Mutations in a nanobody directed at an antibiotic biosynthesis monooxygenase

The site on this Pseudomonadota antibiotic biosynthesis monooxygenase posed a problem of mixed chemistry. Its helices, strands and loops presented small or nonpolar residues alongside charged ones, so a binder had to cover greasy surface without burying an unpartnered charge. All structures and outcomes described here came from a structural model and remain unverified predictions.

Target sequence, possibly a single domain of the protein: MTIGVVAKLKIKAGHEKEFETVFGELQAAVRANEPGTKQYDLFRSKTDPQTYVVMEQYADAAALDAHRKMPHMAATGPKLMPLLDGAPVIEASDKIS

Starting nanobody (VHH), numbered sequentially rather than by an antibody scheme: EVQLVESGGGTVQPGGSLRLSCEVSGTGFTPYYMGWDRQAPGKQRELVATILDNGDIIYADSVKGRFAISRDKDKNTVYLEMNNLKPEDTAVYYCDVFAVNLARGYEGFSWGQGTQVTVSS

Predicted starting complex, target first:
Amino acid sequence: MTIGVVAKLKIKAGHEKEFETVFGELQAAVRANEPGTKQYDLFRSKTDPQTYVVMEQYADAAALDAHRKMPHMAATGPKLMPLLDGAPVIEASDKIS
Amino acid sequence: EVQLVESGGGTVQPGGSLRLSCEVSGTGFTPYYMGWDRQAPGKQRELVATILDNGDIIYADSVKGRFAISRDKDKNTVYLEMNNLKPEDTAVYYCDVFAVNLARGYEGFSWGQGTQVTVSS
């Protein structure tokens, strides 16, 4: 069962470009190394330029688990965490169609 | 620093039930995922179940309908109710937390020491 994940992130004012650069590096690593990750895309809110949404799809629960445990996830955390204005909000869904 | 202590493991016959508990302690962390992995002899560690901060739950396909994860936020405790246990469920079960500490600028997994579950005829 494909699993969808939506992560909403608030970025500190003035750090948006840096965040996009760091995320782009992570996204490239995900796409190169995670065959079970079917979507890993960054969107920016149309109404709040400090708010971003990551839209993710995983082939199954095992693929999501593998993503969470990848070395590039651990390596990126120290680069991203200082840029966040608060903790991300994460939601998960089953793909129905 | 996050500390996790599992309990509730043991030996049961096929068809039996067990309830695992994991008490999570520490300061300054925000959990995104709390859950259970397992590792059977000669196999890779695998996800069993995880619960997100908003209450969304993800199960491995092999345990859906038999296992139930739940959480008591006031006690920082996560539970795994395991029903209709099969020999294939024999493994060391590890409690885990994926969390962030914004004040210290890190995120990652923390795992407990594990509790043995044995299902034998």

In the starting model, the binder's CDR1 laid Tyr32 on target Pro88 and Ile90, and Tyr33 on target Arg68. CDR2 met the target's strands through Leu52, Asp56 and Ile58, while CDR3 reached target Arg68, Lys69, Met81 and Gly86. Framework Asp37 formed a salt bridge with target Lys69 but also lay near the like charge of target Asp65. Each round tested a mutation on the baseline, meaning the best design up to that point.

Round 1. The binder with D53S was predicted to underperform the baseline by a wide margin. Asp53, in CDR2, had made no persistent contact with the target, yet the serine variant could not be placed reliably. The contacts did not explain this, although the aspartate may have helped to shape its own loop.

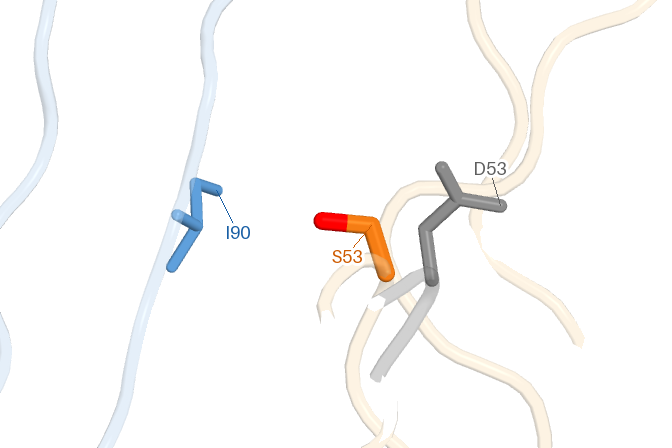
D53S overlaid on the earlier design's pose near target Ile90, with the old side chain in gray, the new one in orange and target residues in blue. These views use one predicted model apiece and draw its polar contacts as dashes; the discussion ignores those that don't recur across predictions.

Round 2. With L102I in place, the target was predicted to be engaged far worse than by the baseline. Leu102, in CDR3, had rested on target Gly86, and the variant had no dependable binding mode. Isoleucine is the same size but branches nearer the backbone, which may have prevented a close approach to that loop.

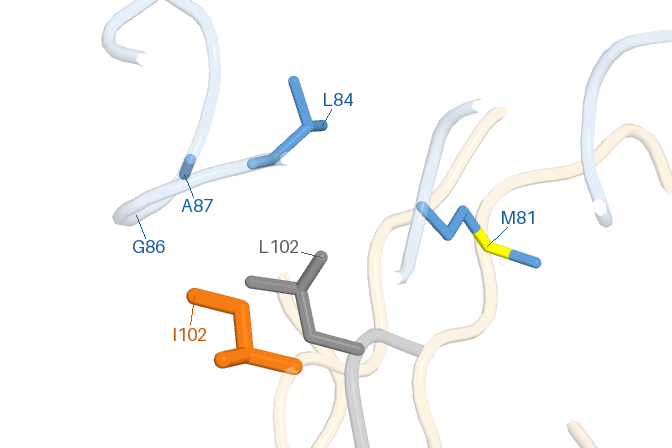
L102I with target Met81, Leu84, Gly86 and Ala87.

Round 3. Introducing Y106D into the binder sharply decreased its predicted affinity. Tyr106, in CDR3, had only grazed target Met81, and with aspartate the model settled on no convincing complex. Losing so light a contact seemed an insufficient cause. A short, negatively charged side chain may have been costly beside nonpolar surface, or may have disturbed the loop.

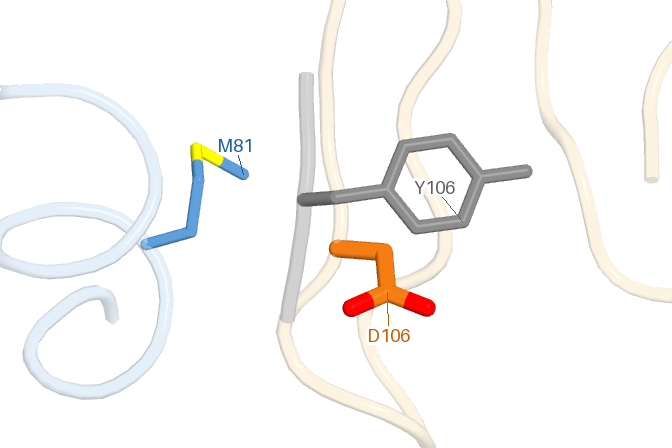
Y106D with target Met81.

Round 4. The binder with Y33P was predicted to fall far short of the baseline. Tyr33, in CDR1, had lain against target Arg68, and the variant's position was uncertain. Aromatic rings pair well with arginine, whereas proline offers no such face and restricts the backbone. Either change could have been responsible.

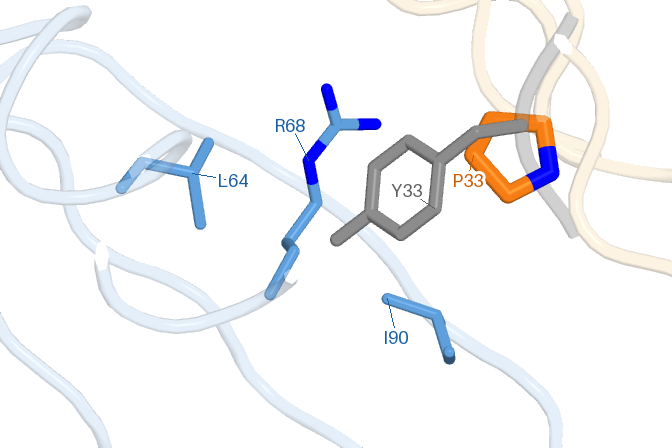
Y33P overlaid on the earlier design's pose, with target Leu64, Arg68 and Ile90.

Round 5. With I58F in place, predicted engagement of the target was much poorer than with the baseline. Ile58, in CDR2, had nestled against target Ile3, Ala61 and Ala92, where strands met a helix. The variant gave no reliable pose, suggesting that this nonpolar patch needed a particular shape that the flat, bulky ring did not supply.

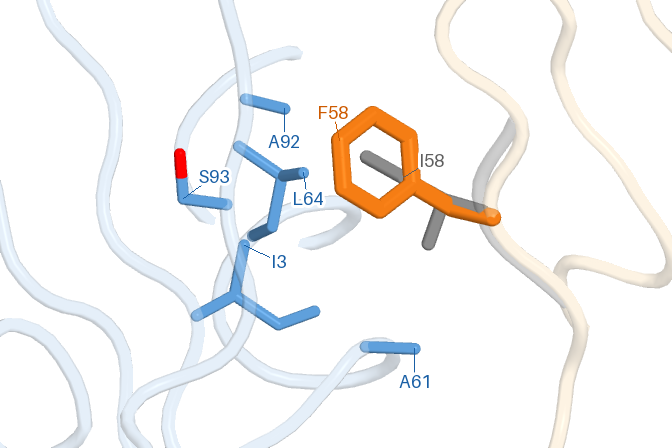
I58F overlaid on the earlier design's pose, with target Ile3, Ala61, Leu64, Ala92 and Ser93.

Round 6. Introducing N54S increased the binder's predicted affinity, and the mutation was carried into the baseline. Asparagine and serine at this CDR2 position both merely brushed target Ile90 and Glu91, so no new contact accounted for the gain. The smaller polar side chain may have sat more easily at the edge of the interface or suited the loop's conformation.

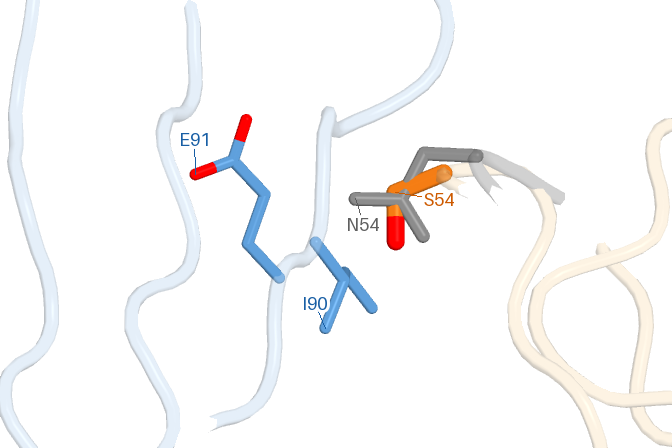
N54S with target Ile90 and Glu91.

Round 7. The binder with D53S, now combined with Ser54, was predicted to underperform the baseline. Ser53 lightly touched target Ile90, where Asp53 had had no lasting contact, but binder Leu102 lost its packing on target Leu84. The penalty was milder than in round 1, though both results were consistent with an indirect, structural role for Asp53.

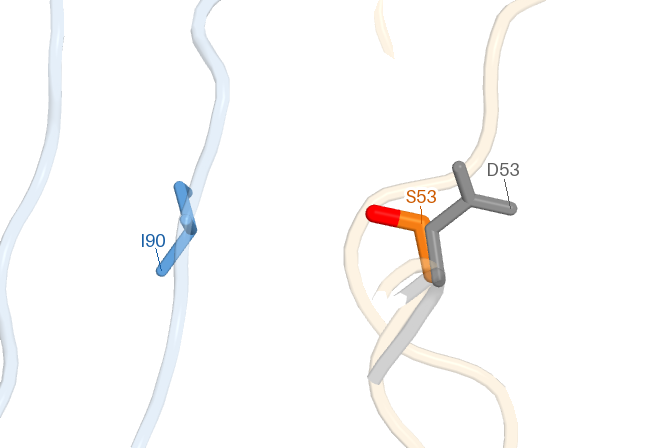
D53S with target Ile90.

Round 8. With E107Y in place, the target was predicted to be bound far less well than by the baseline. Glu107, in CDR3, had leaned on target Met81, and the tyrosine variant could not be positioned with confidence. Although aromatic rings often pack well on methionine, this one may have been too bulky, or the loop may have needed the acidic group.

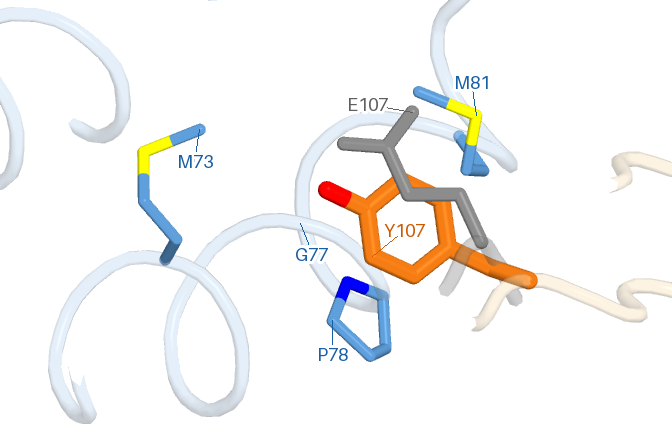
E107Y with target Met73, Gly77, Pro78 and Met81.

Round 9. Introducing Y106R left the predicted affinity essentially unchanged, and the baseline was retained. Arginine skimmed target Met81 much as tyrosine had. Set beside round 3, this suggested that the position did not need a ring and could carry a charge, provided that the side chain was long or the charge positive.

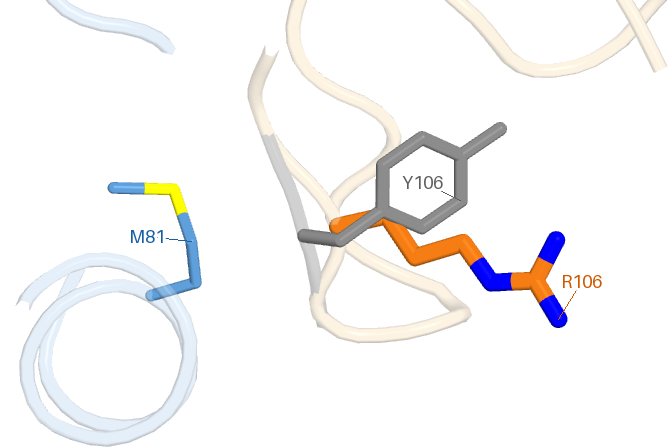
Y106R with target Met81.

Round 10. The binder with L52Q was predicted to perform far below the baseline. Leu52, in CDR2, had covered target Ile90, Glu91 and Ala92, and no trustworthy complex emerged with glutamine. A polar amide pressed against this stretch of strand would probably have shed water without gaining compensating hydrogen bonds.

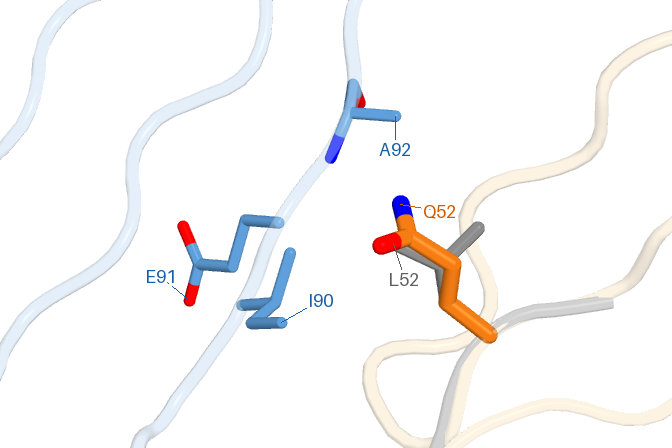
L52Q overlaid on the earlier design's pose, with target Ile90, Glu91 and Ala92.

Round 11. With I58M in place, the target was predicted to be engaged much more weakly than by the baseline. In this background Ile58 had contacted target Leu64 as well as Ile3, Ala61 and Ala92, whereas the variant lacked a well-defined pose. Methionine, like phenylalanine, kept the position nonpolar, so the compact, branched shape of isoleucine appeared to matter.

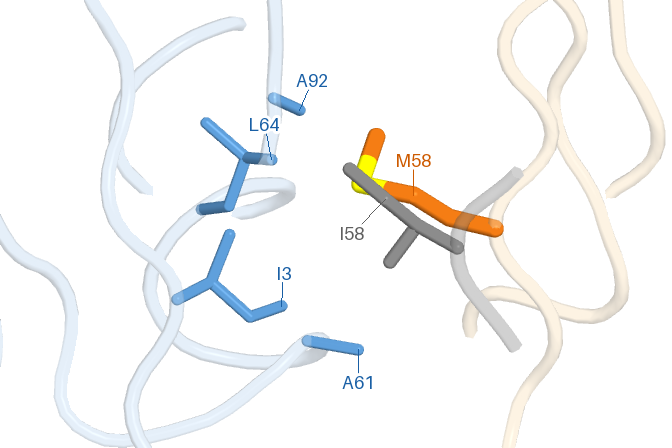
I58M with target Ile3, Ala61, Leu64 and Ala92.

Round 12. Introducing Y32L raised the predicted affinity, and the variant, which kept Ser54, became the baseline. Leucine packed on target Pro88 and Ile90 just as tyrosine had. In CDR3, binder Tyr106 gained contact with target Ala74, Gly77 and Pro78, while binder Glu107 left target Met81. The smaller aliphatic residue may have fitted the nonpolar patch better and let the binder settle differently.

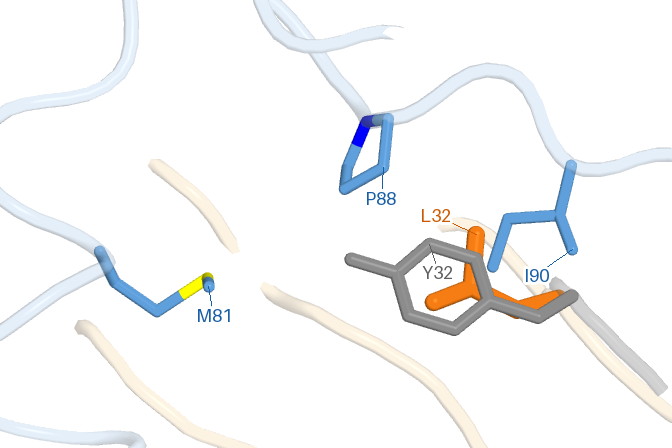
Y32L with target Met81, Pro88 and Ile90.

Round 13. The binder with Y106K was predicted to match the baseline roughly, and was not adopted. Tyr106 had spread over target Ala74, Gly77, Pro78 and Met81, whereas lysine only glanced off Met81. Binder Glu107 returned to Met81, and binder Ile58 lost target Ala92. The tyrosine's broad contact therefore seemed dispensable, perhaps because its neighbor partly replaced it.

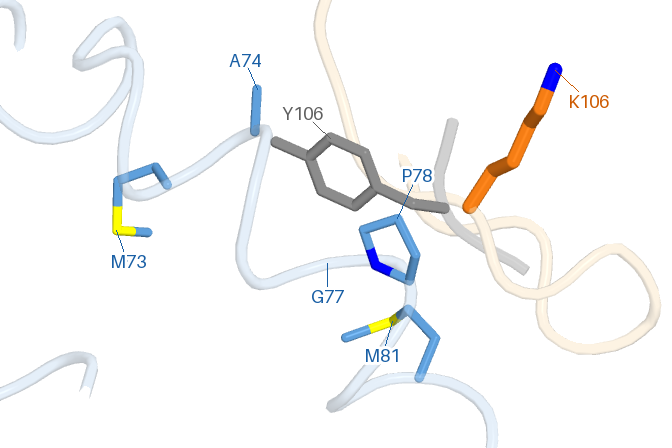
Y106K with target Met73, Ala74, Gly77, Pro78 and Met81.

Round 14. With F98W in place, the target was predicted to be engaged about as well as by the baseline, which was kept. Phe98, in CDR3, had scarcely reached target Arg68, while tryptophan packed on both Arg68 and Met73. There appeared to be room for the larger ring, but its added contact brought no clear benefit.

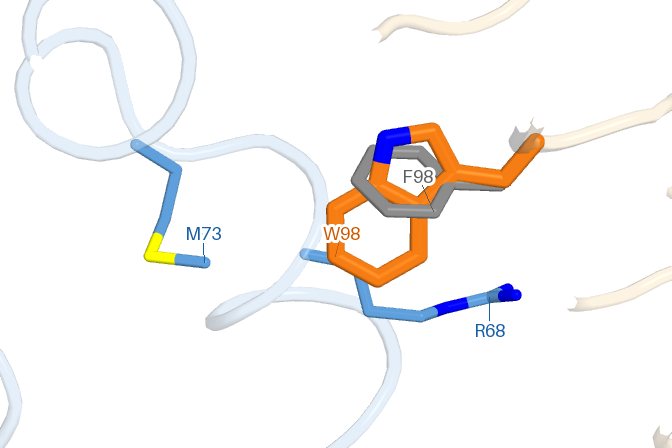
F98W with target Arg68 and Met73.

Round 15. Introducing L32V decreased the predicted affinity. Valine kept target Ile90 but lost Pro88. Elsewhere, binder Leu47 gave up target Ala61 and gained a backbone hydrogen bond to target Asp65, binder Val100 gained target Ala87, and binder Tyr106 lost target Ala74. Taken with round 12, this suggested an intermediate ideal size, with valine too short to span the patch and tyrosine larger than needed.

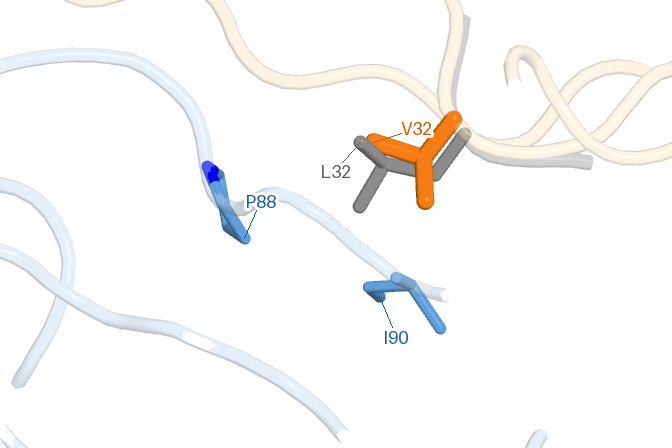
L32V with target Pro88 and Ile90.

Round 16. The binder with L52F was predicted to bind less well than the baseline. Leucine had lain on target Ile90 and Glu91, whereas phenylalanine lay on Ile90 and Ala92. Binder Thr50 gained a hydrogen bond to target Arg68 and binder Glu107 gained target Gly77 and Met81, but binder Tyr106 lost target Ala74, Gly77 and Pro78. The ring preserved nonpolar character, yet its bulk may have shifted the binder.

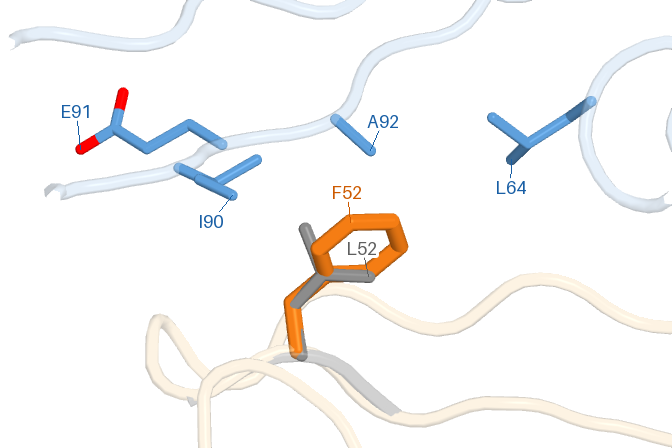
L52F with target Leu64, Ile90, Glu91 and Ala92.

Round 17. With L52Q in place, this time alongside Leu32, predicted engagement was again far worse than with the baseline. Leucine's packing on target Ile90 and Glu91 gave way to a complex that could not be modelled reliably. Across the variants at this position, polarity appeared more damaging than extra bulk.

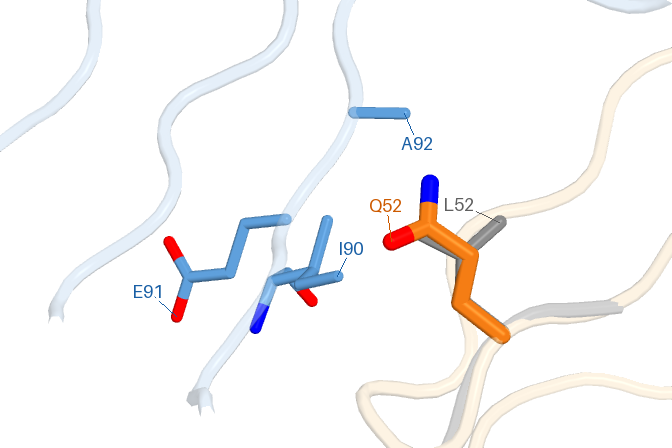
L52Q overlaid on the earlier design's pose, with target Ile90, Glu91 and Ala92.

Round 18. Introducing Y106R into the Leu32 background left the predicted affinity about the same, and tyrosine was retained. Arginine gave up the ring's packing on target Ala74, Gly77 and Pro78 and only brushed Met81. Binder Val100 gained target Ala87 and binder Glu107 regained Met81, so CDR3 may have compensated, as with lysine.

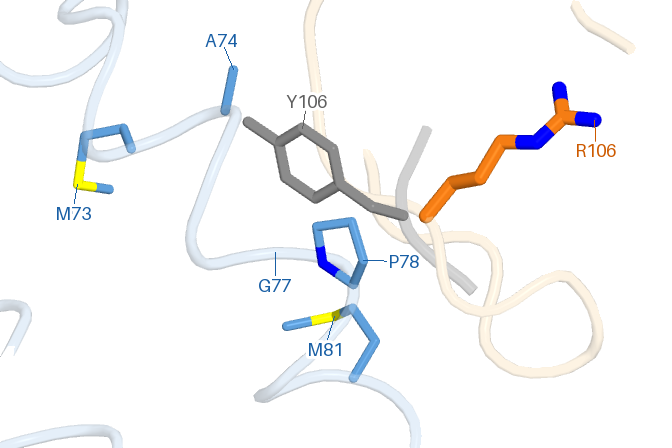
Y106R with target Met73, Ala74, Gly77, Pro78 and Met81.

Round 19. The binder with F109W was predicted to be on a par with the baseline, and was not carried forward. Tryptophan kept this CDR3 position's packing on target Arg68 and Lys69 and added a hydrogen bond to the Arg68 backbone. Binder Thr50 also hydrogen-bonded to Arg68, and binder Leu102 and Glu107 gained target Ala87 and Gly77, respectively. Binder Tyr106 lost target Ala74, Gly77 and Pro78, and the gains and losses may have cancelled.

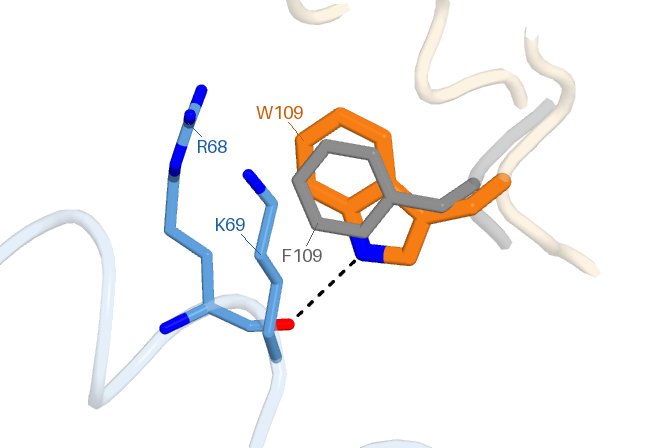
F109W with target Arg68 and Lys69.

The best design overall carried N54S and Y32L. It had a confidently modelled interface and was predicted to bind far better than the starting nanobody.

Final sequence: EVQLVESGGGTVQPGGSLRLSCEVSGTGFTPLYMGWDRQAPGKQRELVATILDSGDIIYADSVKGRFAISRDKDKNTVYLEMNNLKPEDTAVYYCDVFAVNLARGYEGFSWGQGTQVTVSS

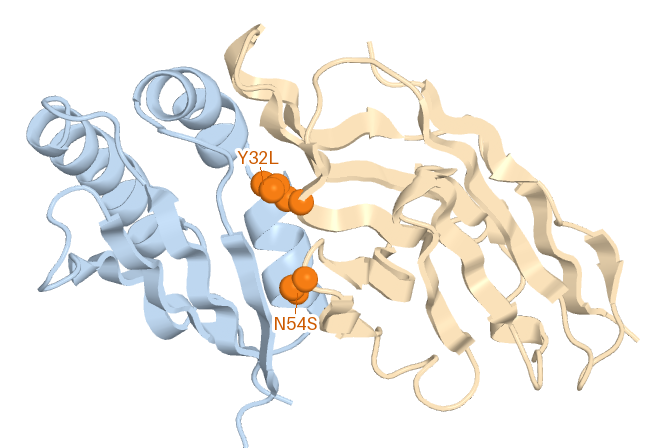
The final complex, with the target in pale blue, the binder in pale orange and the side chains that differ from the start as orange spheres.

For this target, the predictions favored closely fitted aliphatic side chains over the nonpolar surface. These were binder Leu32 on target Pro88 and Ile90, Leu52 on target Ile90 and Glu91, Ile58 on target Ile3, Ala61 and Ala92, and Leu102 on target Gly86. Near target Arg68 and Lys69 they were compatible with aromatic residues, with tyrosine preferred to proline at binder position 33 and either phenylalanine or tryptophan accepted at 98 and 109. They also favored keeping Asp53 and Glu107 and placing a small serine at 54, for reasons the contacts left open. Position 106 accepted tyrosine, arginine or lysine. Binder Asp37 paired with target Lys69, and binder Asp56 hydrogen-bonded to the backbone of target Ala92, but neither was varied.

The changes to avoid, by these predictions, were a polar or bulky residue at 52, a short one at 32, aspartate at 106, and even conservative nonpolar replacements at 58 and 102. Added contacts alone did not secure higher predicted affinity, and the shape of each side chain appeared to count for more.